User: Which surface of the target is this 72-residue minibinder modelled to cover? The target is an L,D-TPase catalytic domain-containing protein from Candidatus Yanofskybacteria.

Target: MIRKYAIFGAICFSFLFAYSASASSAGEIAYSDDGKPLPVSDPAMGPQTAPIPPNALNLPKKIVVDLSTQSLSYYYGDQYKVGEFKISSGLPRTPTPVGTFQIQSKIPIKAYAGRNYYLPNTKWNLKITSAGHYIHGAYWHNNFGRPMSHGCVNVSYADMSSLYSFADVGTSVIIRR

Starting binder: QDEYYEQFIRLMQEGMEEGGEDDRPPTPSEAREMDSLVERIMENGLDSLSEQQRERIKTFARRFGNYMRRNQ

Expert: The site spans the target's strands and loops from A113 to K123, plus loop residues Y139 and W140 and helical Y157. It mixes aromatic rings with polar groups. The three-helix starting binder, our first working design, has no reliable placement on the target. All structures and outcomes here are computed rather than measured, with each effect drawn from comparing predicted interfaces.

User: What does F8Y do in the binder's first helix?

Expert: It is computed to be unfavorable. Tyrosine adds a hydroxyl to the ring, but neither version is placed reliably, so contacts cannot explain the result.

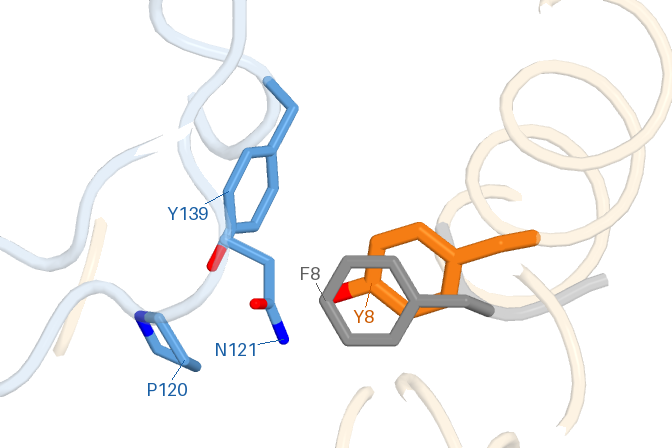
Binder mutation F8Y near target P120, N121 and Y139, with the old side chain gray, the new one orange and target residues blue. Only one of the repeated predictions is pictured each time, with dashes for its possible hydrogen bonds; the text counts only contacts that most of the models share.

User: And D35N, in helix 2?

Expert: This candidate is also computed to be unfavorable. It removes a negative charge while keeping a similar shape, and the placement remains too uncertain to interpret.

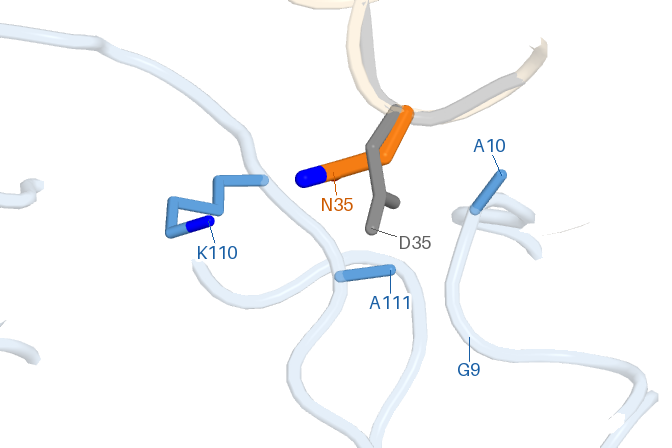
D35N with target G9, A10, K110 and A111, the old binder laid onto the new pose.

User: What about F8L?

Expert: Leucine is computed to be unfavorable, so the binder keeps F8. The side chain stays hydrophobic but loses its ring, and no dependable pose shows why that matters.

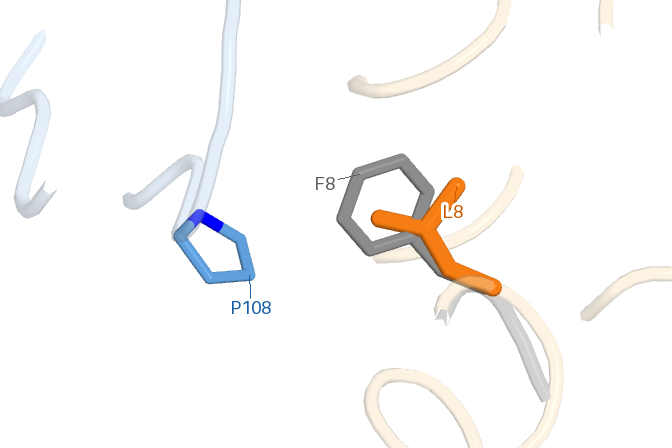
F8L with target P108, the old binder laid onto the new pose.

User: How does A31D+R32M fare?

Expert: The pair is computed to be unfavorable. Both mutations make helix 2 more negative, but their effects cannot be separated, and the binder still has no settled position.

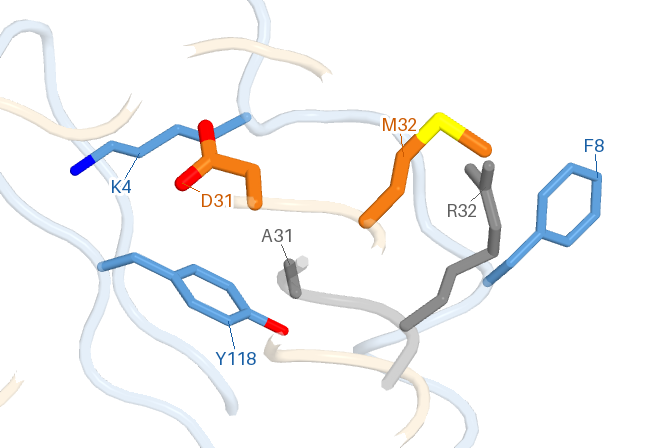
A31D+R32M with target K4, F8 and Y118.

User: And Y67I, in helix 3?

Expert: It is computed to be unfavorable, leaving the starting sequence as the working design. A branched hydrocarbon replaces the phenol ring, again without trustworthy contacts to compare.

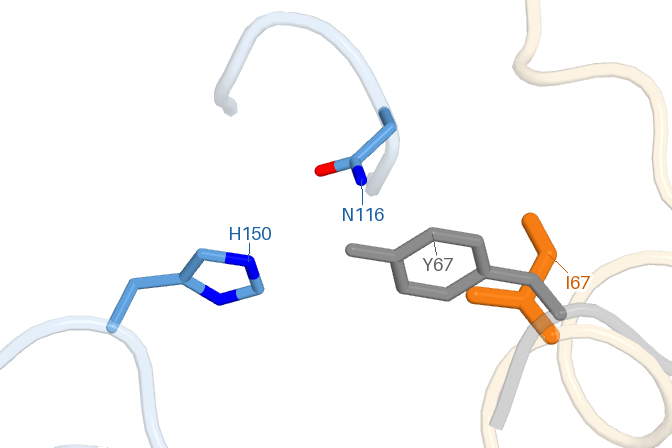
Y67I with target N116 and H150.

User: What happens with E43K+F64Q?

Expert: This candidate is computed to be favorable and becomes the working design. The binder now takes a defined pose. Its Q64, in helix 3, rests against target Y117 and hydrogen-bonds to the backbone of target Y118, a bond that a phenylalanine side chain cannot make. Binder K43 reverses a charge in helix 2 but has no consistent target partner. Glutamine offers the more visible explanation, though neither mutation can take the credit alone.

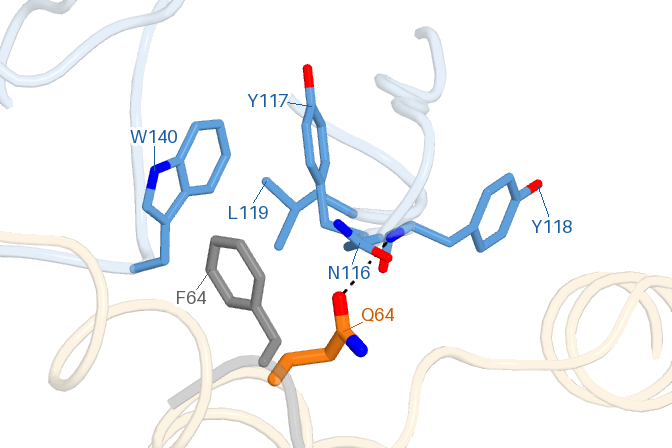
F64Q with target N116, Y117, Y118, L119 and W140.

User: What does M42A do on that background?

Expert: It is computed to be neutral and is not kept. Binder M42, in helix 2, only grazes target N121, and alanine makes no lasting contact. Elsewhere, binder Y67 gains a hydrogen bond to target N116, while binder Q64 and Y67 stop packing against target Y117. These changes may offset each other.

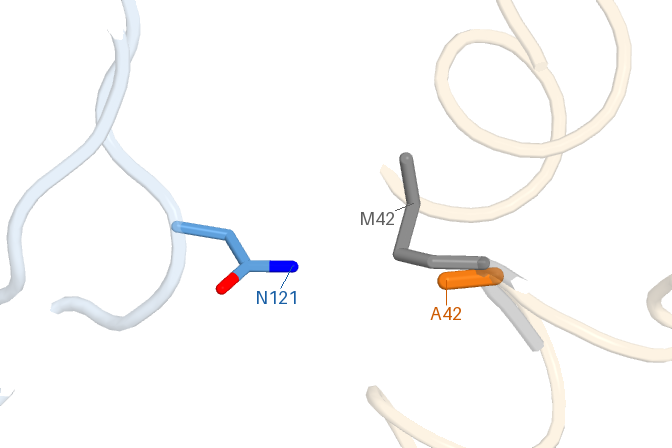
M42A with target N121.

User: And Y5F, in the binder's first helix?

Expert: That mutation is computed to be strongly unfavorable, so Y5 stays. The tyrosine nestles against target N121, K123 and Y157, hydrogen-bonding to Y157 and the N121 backbone. Phenylalanine lacks only the hydroxyl, yet the pose becomes uncertain, which suggests that those bonds help fix the binder in place.

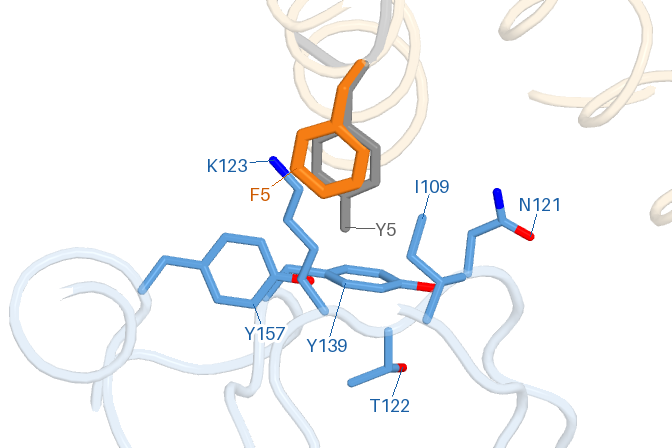
Y5F laid onto the earlier design's pose, with target N121, K123, Y139 and Y157.

User: How about Q64M?

Expert: Methionine is computed to be unfavorable and is dropped. Binder Q64 lies against target Y117 and bonds to the Y118 backbone, whereas the M64 candidate has no reliable pose. Methionine has similar reach but no amide, so a polar tip appears to suit this spot.

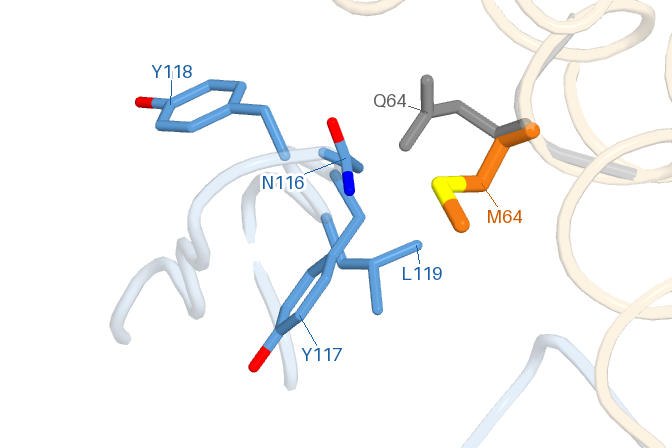
Q64M laid onto the earlier design's pose, with target N116 through L119.

User: What does A31R do?

Expert: It is computed to be strongly favorable and joins the working design. Binder A31, in helix 2, simply touches target Y118. Arginine keeps that packing and also hydrogen-bonds to the backbone of target G114 and R115. Its long stem can lie along a ring while its tip donates bonds to carbonyl oxygens, which plausibly outweighs the lost contact between binder M12 and target P120.

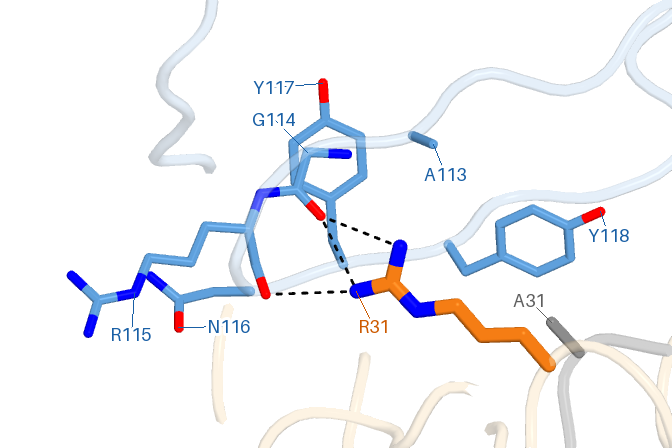
A31R with target A113 through Y118.

User: And Q72G, at the binder's C-terminus?

Expert: This one is computed to be neutral, and Q72 remains. Glutamine has no regular target partner, while glycine forms a backbone hydrogen bond to target H150. A bond from a flexible chain end may simply add little.

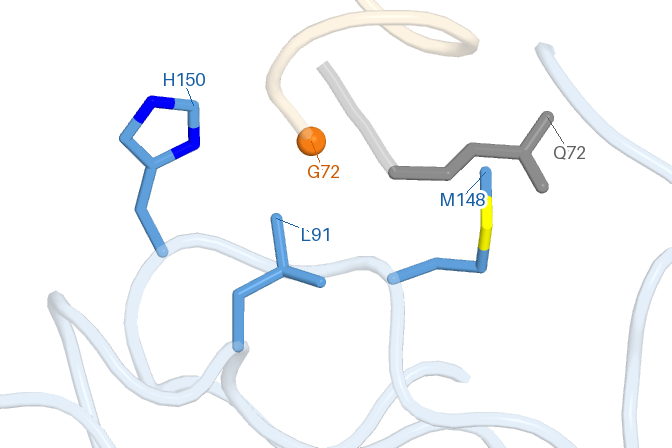
Q72G with target L91, M148 and H150, the old binder laid onto the new pose.

User: What about I9V, in helix 1?

Expert: Valine is computed to be neutral and is not adopted. Binder I9 sits against target Y139 and Y157. Valine, one carbon smaller, reaches only Y139, so this position's contact with Y157 seems dispensable.

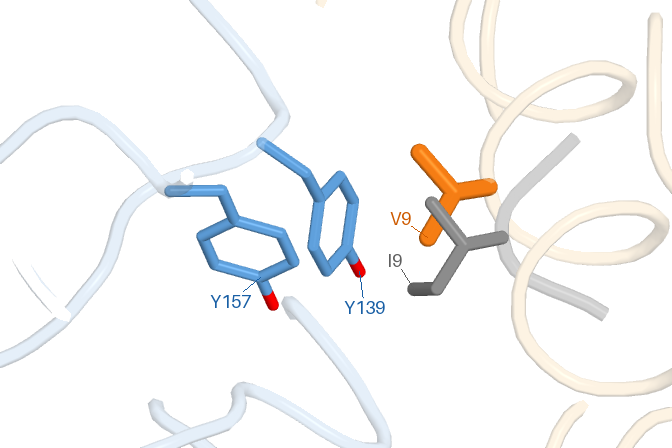
I9V with target Y139 and Y157.

User: How does R31S compare?

Expert: It is computed to be strongly unfavorable, and the binder keeps R31. The hydrogen bonds to target G114 and R115 disappear, serine only brushes target Y118, and the binder shifts. Polarity alone is apparently insufficient without arginine's reach.

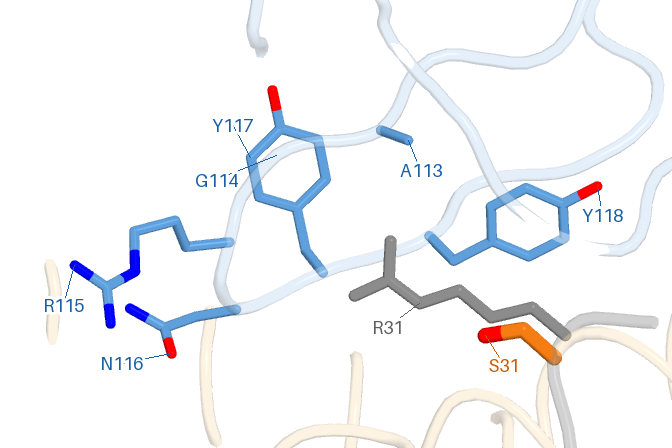
R31S with target A113 through Y118.

User: And R24A+R31A?

Expert: Together they are computed to be strongly unfavorable, and neither is kept. Binder position 24, in a loop, has no persistent target contact either way. Binder A31 still meets target Y118 but cannot bond to the G114 and R115 backbone, while binder M12 regains target P120. This undoes A31R, which probably accounts for the decline, although R24A is not examined alone.

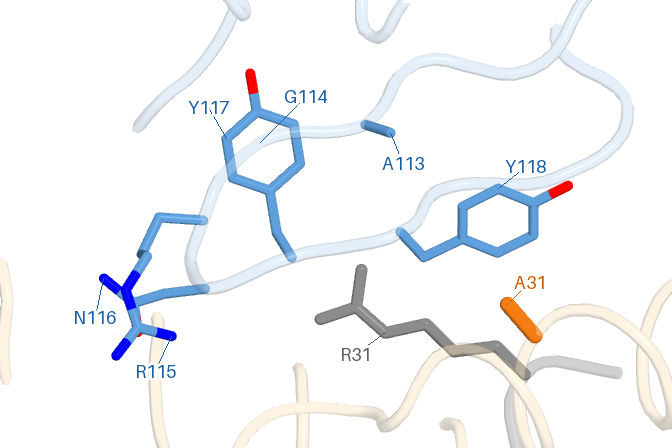
R31A with target A113 through Y118.

User: What comes of F8I+M68G?

Expert: The candidate is computed to be strongly unfavorable and is set aside. In the working design, F8 lies against target P120 and N121, and M68, in helix 3, against target L119 and W140. With both replaced, no dependable pose remains. Lost hydrophobic packing is a likely cause, and glycine may also loosen the helix, but the blame cannot be divided between the mutations.

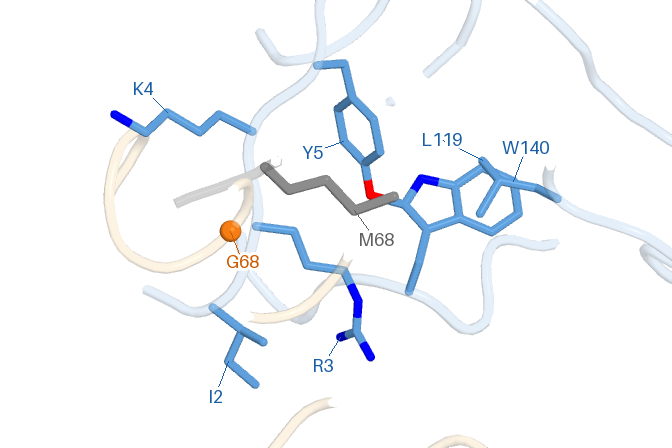
M68G laid onto the earlier design's pose, with target residues including L119 and W140.

User: Which design is best overall?

Expert: The one carrying A31R+E43K+F64Q. It is computed to be strongly favorable relative to the start, and its interface is predicted with confidence, though whether it really binds is unknown.

Final binder: QDEYYEQFIRLMQEGMEEGGEDDRPPTPSERREMDSLVERIMKNGLDSLSEQQRERIKTFARRQGNYMRRNQ

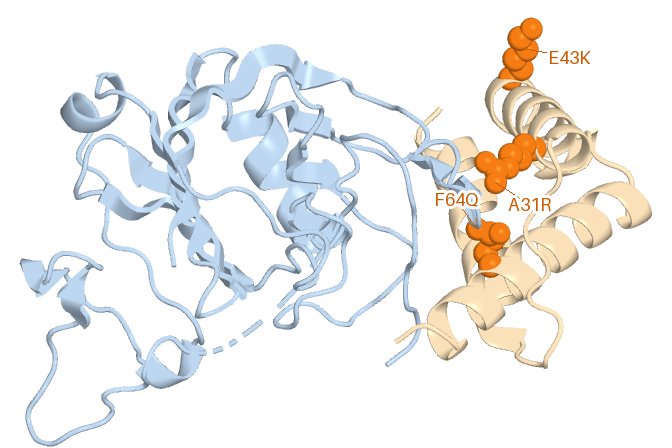
The whole final complex, with the target pale blue, the binder pale orange and the A31R+E43K+F64Q side chains as orange spheres.

User: What does this target want from a binder?

Expert: The predictions favor side chains that pack against the target's rings while hydrogen-bonding to its exposed backbone. The clearest cases are binder Y5, whose hydroxyl reaches target N121 and Y157, and binder R31, which extends past target Y118 to G114 and R115. Glutamine is preferred to methionine at binder position 64, beside target Y117, although its earlier backbone bond is not evident in the final interface.

Hydrophobic packing surrounds these anchors: binder F8 on target P120, binder I9 and M12 on target Y139, and binder M16 and M68 on target W140. Binder D35 hydrogen-bonds to target Y118, and binder D2 forms a salt bridge with target K123. Support for these is less direct, and binder D2, M12 and M16 are never varied.

The predictions disfavor removing the binder's Y5 hydroxyl, shortening R31, or trimming F8 and M68 together. On the uncertain starting design, they also prefer keeping F8, D35 and Y67. Smaller side chains are tolerated at binder positions 9, 42 and 72, but bring no predicted gain.